# Side-chain changes in a minibinder against an Xcc1710-like domain

The binder covers a surface of an Xcc1710-like domain-containing protein where a helix, a strand and nearby loops present hydrophobic side chains, charged groups and exposed backbone. It is an 86-residue minibinder that meets this surface with two helices and their connecting loop.

Target sequence: MKFQPDSFSGSNVITRHDAGQVWVGTTAHVHSIVVPWKGAVLPWGAPSLDALTAEHFERIAALRPELVIFGSGRRLRFISPALLRPLIERRIGVETMDTVAACRTYNVLAAEEREVVAALVLEGDGA

Starting binder sequence: HLSEEELKEAVDIVALFVKLQARNVKKGFSVDAKKQIYLFAKWLVENGMEEVAEALIEKLEKDKDEHVKALGKHMKEALEEIRARQ

This is the structural model for those sequences.
């Protein structure tokens, strides 16, 4: 038996990920979210990859991470670097992968005390 | 159809994006830099931006930073592999 409280020691941990859900600590999320290494988990407001805008990435840039792990949904899909401009111009790196891989990668980097943000697309059914 | 100005801006954004990837490698952040570069090169070709990829590779291979040059080499190898499959 293993439990991991949300925001334990000030760091967010993605404790579980499955079909349509991502758990940060003890809290389940069914919509796209932004998971910073510290602080509150934020709703992202992007119901799909195609709904992402530069403003979505401006919000992430405001958190001043060293690196963004971008989970593009169930499958790896790259997006235009123009949408990533708010991050690129602030010299914030971005690595793109599917959302499950992003959860795992985020946990590894956050456990190493890196200033990482996971930006996760969850391709729900719109419920 | 990108204008010359739009194409130059696209090349500049893409170059900075790859330089940030090199920095991630140096900081131990990157999980699989070669795969990221391959998928990026493939994305460029699929979106009709092969000429951008060629200009980018030339720019990266002339960079003073050894990690940036290494990513340029990886991207060149990726582009050659992608072309060989056509």
């Amino acid at each position: 038996m293993k439990f991991q409280p949300d925001s334990f020691s000030g760091s967010n941990v993605i404790t579980r990920h499955d079909a349509g859900q991502v758990w940060v600590g003890t809290t389940a999320h069914v919509h796209s979210i932004v998971v910073p290494w510290k602080g509150a988990v934020l709703p992202w407001g992007a119901p799909s990859l195609d709904a992402l805008t530069a403003e979505h990435f401006e919000r992430i840039a405001a958190l001043r991470p060293e690196l963004v792990i971008f989970g593009s949904g169930r499958r790896l899909r790259f997006i235009s670097p123009a949408l990533l401009r708010p991050l690129i111009e602030r010299r914030i790196g971005v690595e793109t992968m599917d959302t499950v891989a992003a959860c795992r990668t985020y946990n590894v980097l956050a456990a190493e005390e890196r200033e990482v943000v996971a930006a996760l697309v969850l391709e729900g059914d719109g419920a | 159809h990108l204008s010359e100005e739009e194409l130059k801006e696209a090349v500049d954004i893409v170059a900075l994006f790859v330089k940030l990837q090199a920095r991630n490698v140096k900081k131990g952040f990157s999980v699989d830099a070669k795969k990221q570069i391959y998928l990026f090169a493939k994305w460029l070709v699929e979106n009709g931006m092969e000429e951008v990829a060629e200009a980018l590779i030339e720019k990266l291979e002339k960079d003073k930073d050894e990690h940036v040059k290494a990513l340029g080499k990886h991207m060149k190898e990726a582009l050659e592999e992608i072309r060989a499959r056509q």

All structures and binding outcomes here are computed, and none has been tested experimentally. Residues belong to the binder unless marked as the target's.

## L39->Y

Under L39->Y, predicted affinity for the target goes up, and the mutant becomes the running best. On the second helix, tyrosine lies against target L76 and F78 as leucine does, and its broader ring may cover them better. Nearby W43 gains contact with target I79, although V31 loses a backbone hydrogen bond to target E95.

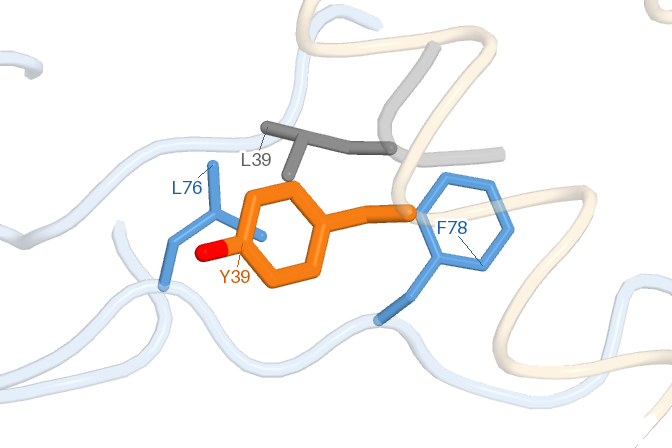
L39->Y beside target L76 and F78, with the old side chain gray, the new one orange and target residues blue. The close-ups each come from a single predicted structure, whose polar contacts are dashed; some don't hold up in repeat predictions, and the text doesn't count them.

## Q36->L and F40->L

If Q36->L and F40->L are made together, binding is likely to be poorer, so the pair is set aside. Both sit on the second helix. L36 still touches target T96 but cannot form glutamine's hydrogen bond to its backbone, while L40 keeps target F78 and loses P81.

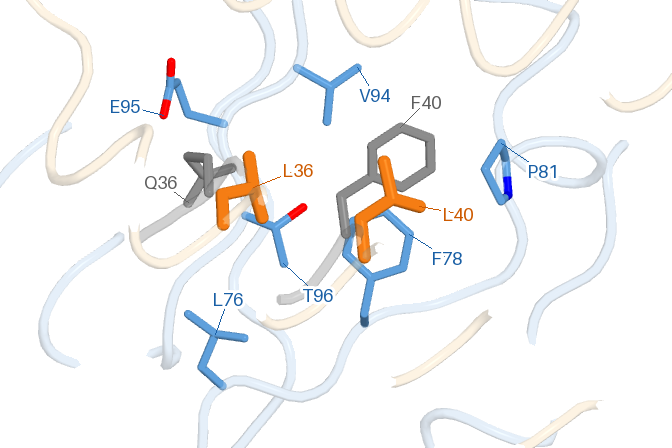
Q36->L and F40->L with target F78, P81, E95 and T96.

## F40->L

With F40->L alone in place, the binder is predicted to outperform the running best, and the change is kept. Leucine gives up target P81, but the backbones of V31 and D32 gain hydrogen bonds to target E95, perhaps because the smaller side chain lets the loop settle. This implicates Q36->L in the preceding loss.

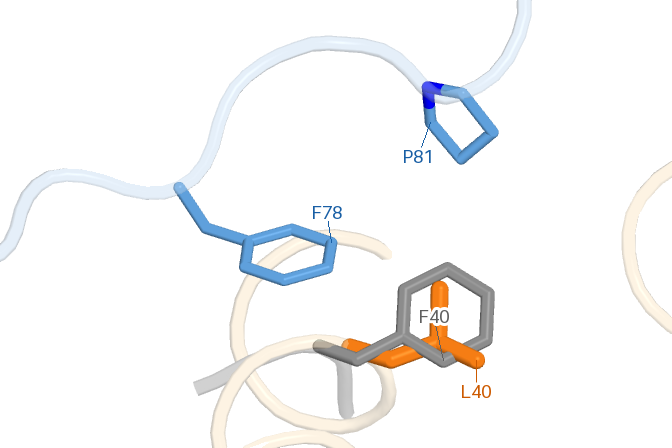
F40->L with target F78 and P81.

## K35->Q

The K35->Q mutant is no different from the running best in modelled binding and is not retained. Either side chain reaches target L76 from the second helix, suggesting that the charge matters little.

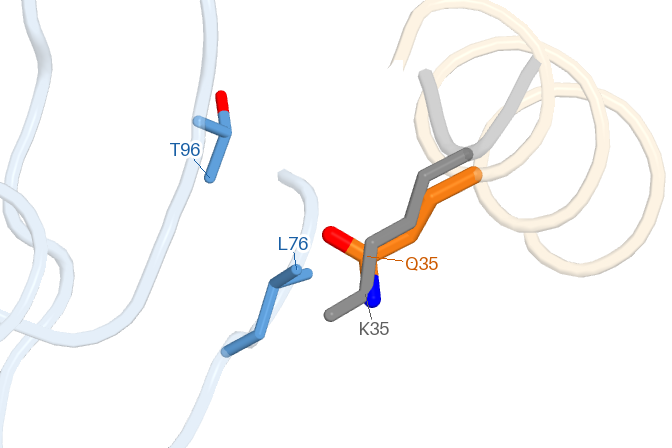
K35->Q with target L76 and T96.

## Y39->N

Carrying Y39->N, the binder is impaired in predicted binding, so tyrosine stays. Asparagine still meets target L76 and F78, but a small polar amide is probably a poor partner for these hydrophobic groups. The backbone bond from D32 to target E95 also disappears.

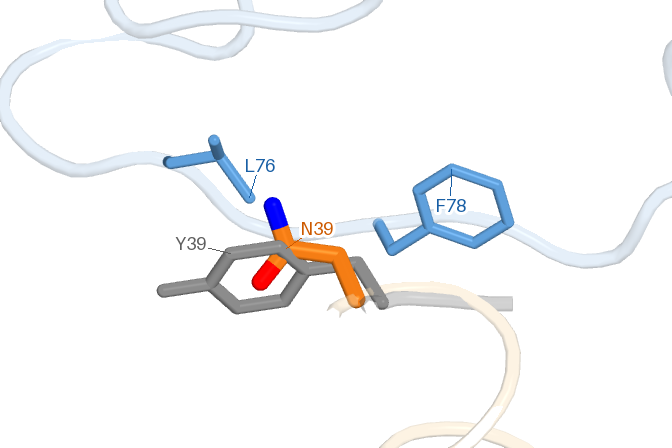
Y39->N with target L76 and F78.

## I13->W

Bearing I13->W, the binder is expected to bind less strongly, and isoleucine remains. From the first helix, tryptophan keeps the contacts with target R85 and I88 and adds E89. Its bulk may displace other parts of the binder, since V14 leaves target P81 and D32 loses its bond to target E95.

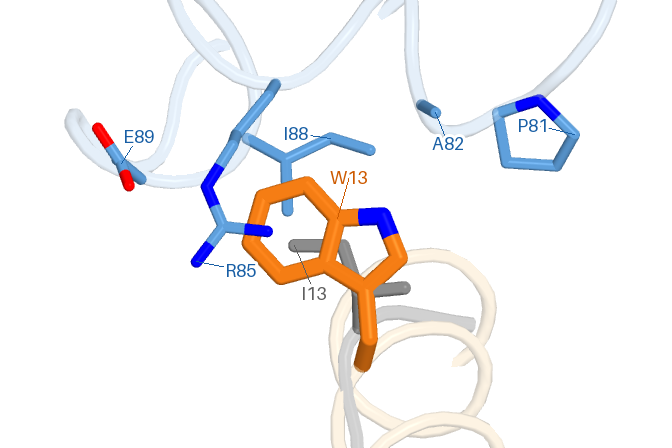
I13->W with target P81, R85, I88 and E89.

## L20->N

Under L20->N, computed affinity rises, and the change is carried forward. This first-helix position stays against target I88 and R91, while the new amide hydrogen-bonds to the backbone of target I92. That bond, unavailable to a leucine side chain, plausibly outweighs the loss of R23's bond to the backbone of target R91.

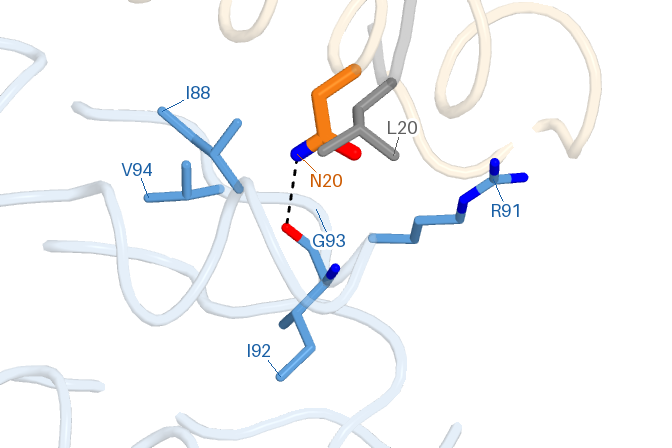
L20->N with target I88, R91 and I92.

## W43->L

If W43->L is made, binding is likely to be far poorer, so it is rejected. On the second helix, tryptophan spreads across target F78, I79, S80 and P81, a stretch that leucine only grazes. A broad ring seems necessary to span it.

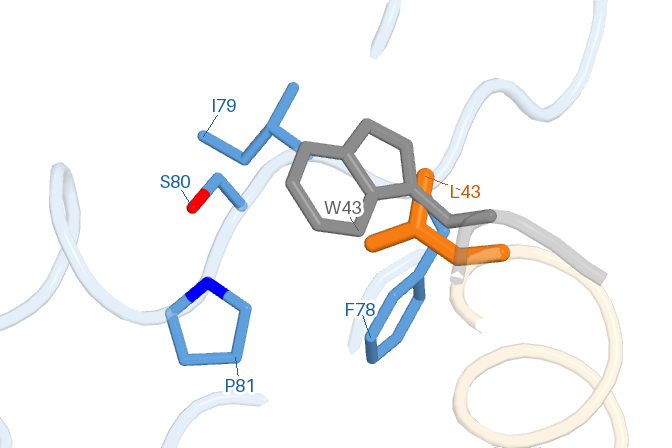
W43->L with target F78, I79, S80 and P81.

## R23->K and Y39->L

With R23->K and Y39->L in place, the binder is predicted to surpass the running best, and both are kept. On the first helix, R23 lies close to the like charge of target R91, whereas K23 hydrogen-bonds to that residue's backbone. N20 also gains a bond to the backbone of target I88, and L39 retains target L76 and F78. Relief of repulsion is a plausible cause, given tyrosine's earlier advantage at 39, but neither change is tested alone in this background.

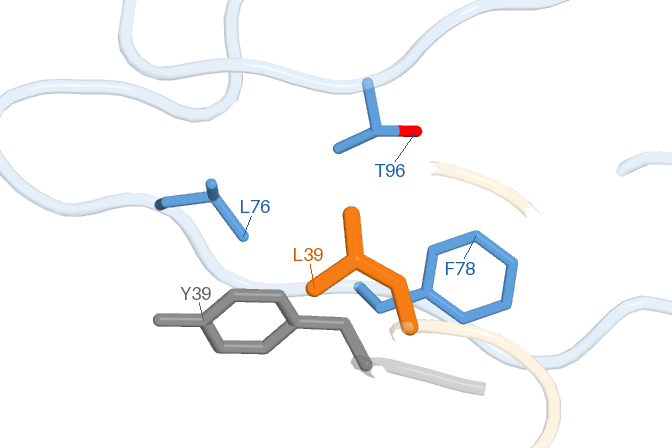
Y39->L with target L76, F78 and T96.

## N20->M and W43->F

The mutant with N20->M and W43->F is a weaker binder than the running best in the model and is dropped. Methionine rests against target I88, I92, G93 and V94 but forfeits asparagine's hydrogen bonds. Phenylalanine touches the same target residues as tryptophan with a smaller ring. Either change could account for the loss.

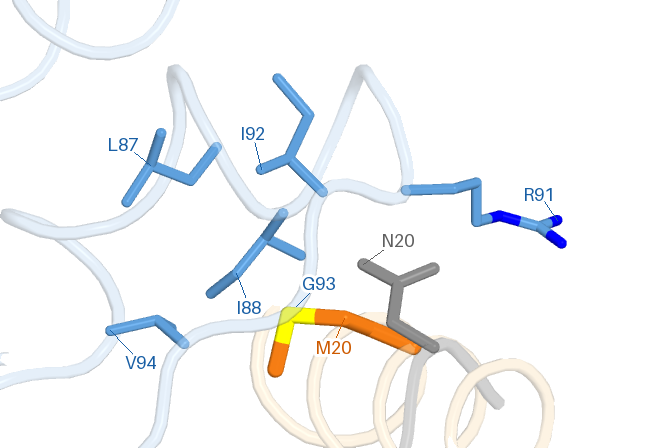
N20->M with target I88, R91, I92, G93 and V94.

## F17->D and L39->A

Carrying F17->D and L39->A, the binder is severely impaired in predicted binding, and neither is kept. F17 on the first helix contacts target F78, I88 and V94, of which aspartate retains only I88. Alanine scarcely reaches target L76 and F78. Placing a charge on a nonpolar surface and removing hydrophobic cover may both contribute.

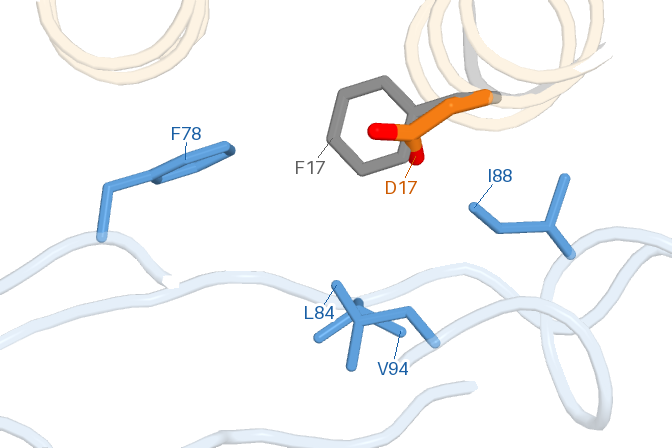
F17->D with target F78, L84, I88 and V94.

## I13->Y

Bearing I13->Y, the binder is expected to bind far less strongly, and the change is discarded. Isoleucine lies against target R85, I88 and E89, but the mutant cannot be placed reliably, so its contacts offer no explanation. Together with I13->W, the result suggests little tolerance for large rings here.

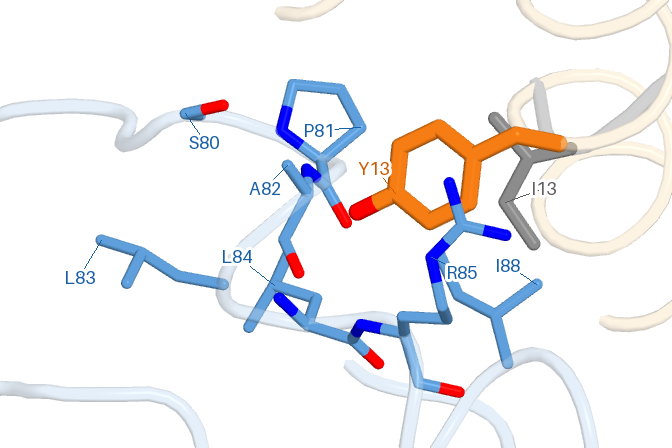
I13->Y laid onto the earlier design's pose, with target P81, L84, R85 and I88.

## L39->N

Under L39->N, predicted affinity goes down, and leucine stays. Asparagine keeps target F78 but loses L76. It now trails both tyrosine and leucine, consistent with a preference for substantial nonpolar surface at this position.

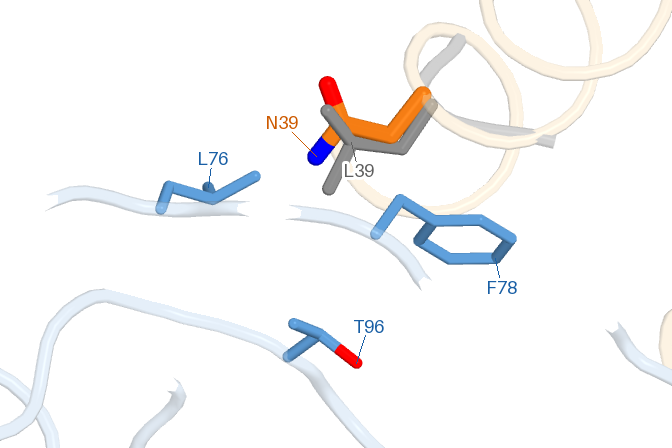
L39->N with target L76, F78 and T96.

## L16->W and K19->D

If L16->W and K19->D are made, binding is likely to be poorer, so neither is adopted. On the first helix, W16 keeps target I88 but trades R91 for R85 and E89. K19 only brushes target R91, and D19 has no lasting contact. N20 also loses its hydrogen bond to target R91. Tryptophan's bulk may shift the helix, but the two effects cannot be separated.

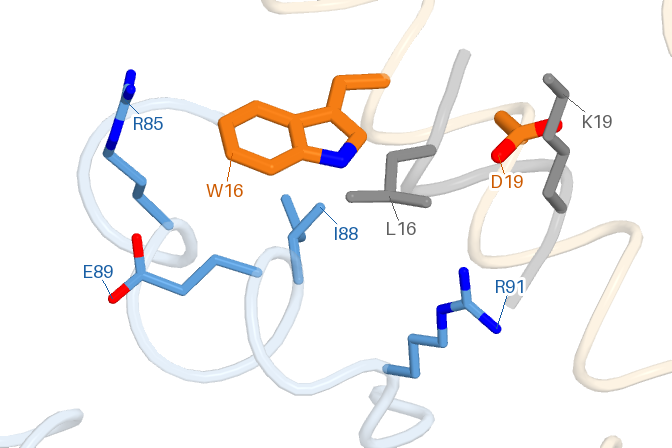
L16->W and K19->D with target R85, I88, E89 and R91.

## G28->Y

With G28->Y in place, the binder is predicted to underperform the running best, and glycine remains. This loop residue hydrogen-bonds to target R114 through its backbone. Tyrosine instead bonds to target E66 and lies against L67, L109 and R114, while binder N24 and F29 lose their contacts with target E66. The loop may need a conformation that glycine adopts more easily.

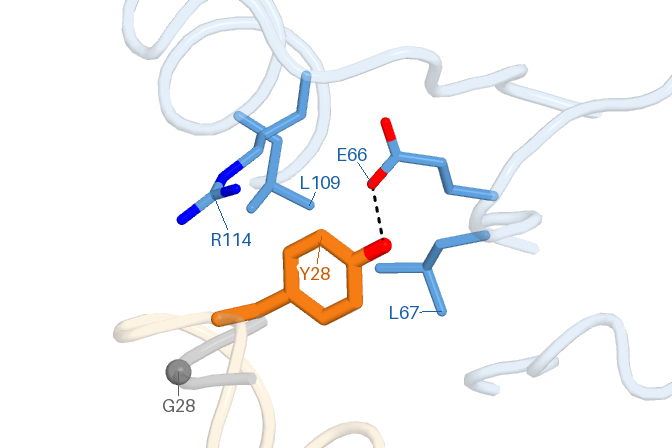
G28->Y with target E66, L67, L109 and R114.

## K27->T

The K27->T mutant is about equal to the running best in computed binding and is not taken up. At the end of the first helix, lysine forms a salt bridge with target E66, while threonine makes no persistent contact. The bridge apparently adds little, as is common where water competes for the charges.

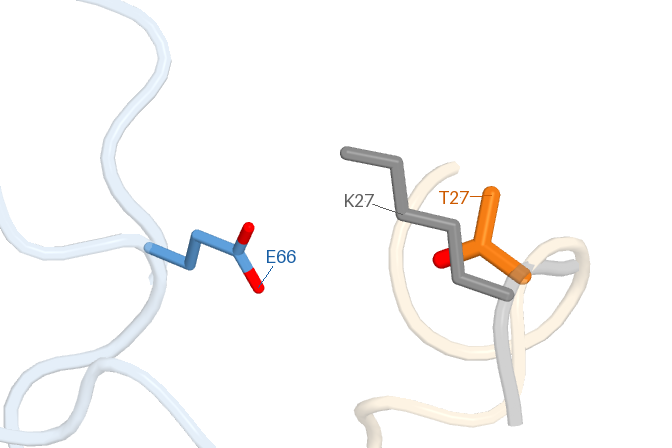
K27->T with target E66.

## Q21->H

Carrying Q21->H, the binder is essentially unchanged in predicted binding, and glutamine stays. Histidine preserves the hydrogen bond from the first helix to the backbone of target V94, which may explain the tolerance. Its added contact with target E95 brings no evident benefit.

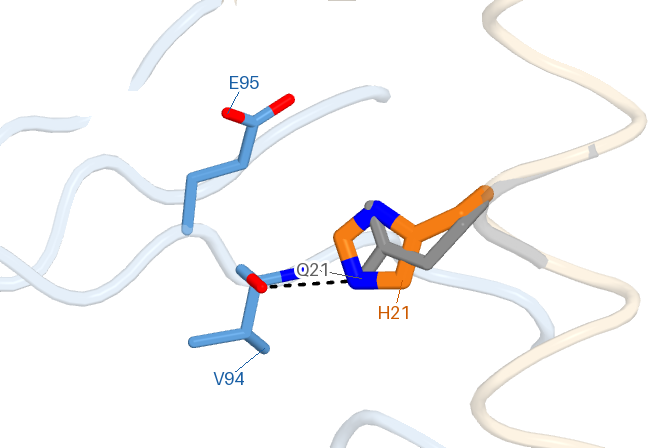
Q21->H with target V94 and E95.

## L39->P

Bearing L39->P, the binder is expected to bind much less strongly, so leucine is retained. Proline still touches target L76 and F78, but it lacks a backbone amide hydrogen and probably distorts the second helix. More distant contacts also go, including F17 with target V94 and the bond from N20 to target R91.

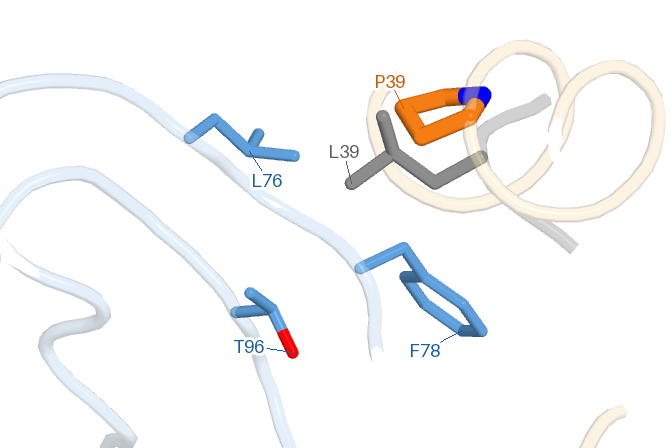
L39->P with target L76, F78 and T96.

## L40->I

Under L40->I, modelled affinity holds steady, and the running best stands. Isoleucine keeps target F78 and adds P81, a gain possibly offset by N20 leaving target I92 and N24 losing its bond to the backbone of target E66.

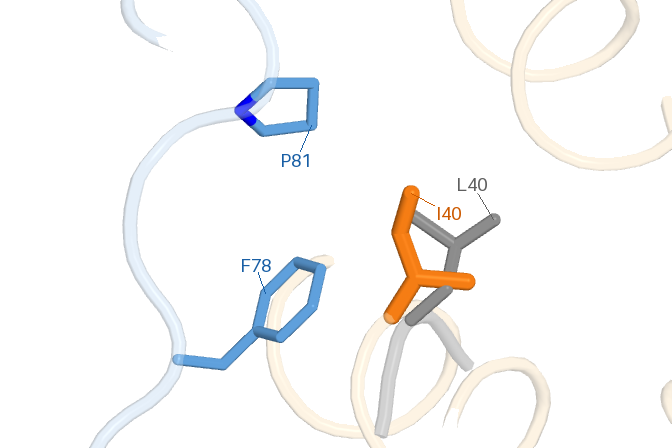
L40->I with target F78 and P81.

## L20->N, R23->K and F40->L together

The best design overall carries L20->N, R23->K and F40->L, with position 39 back at its starting leucine. It is predicted to bind far better than the starting design, and its interface is modelled with confidence.

Final binder sequence: HLSEEELKEAVDIVALFVKNQAKNVKKGFSVDAKKQIYLLAKWLVENGMEEVAEALIEKLEKDKDEHVKALGKHMKEALEEIRARQ

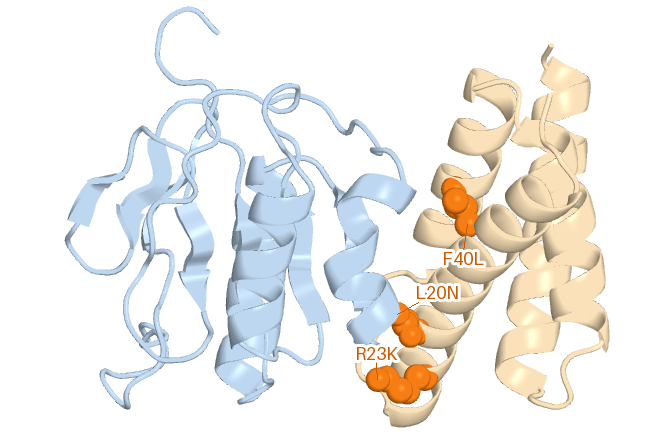
The final complex, with the target pale blue, the binder pale orange and side chains that differ from the start as orange spheres.

The predictions favor hydrophobic cover of the target surface from L76 to P81: tryptophan at binder position 43, leucine or tyrosine at 39, and leucine or isoleucine rather than phenylalanine at 40. Around target I88 they favor isoleucine at 13 and, on evidence from paired changes only, leucine at 16 and phenylalanine at 17.

Where the target exposes backbone, they favor hydrogen-bond donors: asparagine at 20, glutamine or histidine at 21, glutamine at 36 and probably lysine at 23. The connecting loop, which bonds to target E95 and R114, fares better with glycine than tyrosine at 28, and the charges at 27 and 35 appear dispensable. The predictions disfavor large rings at 13, asparagine or proline at 39, and leucine at 36 or 43. Extra contacts from a larger side chain are a poor guide when they come at the expense of those its neighbors make.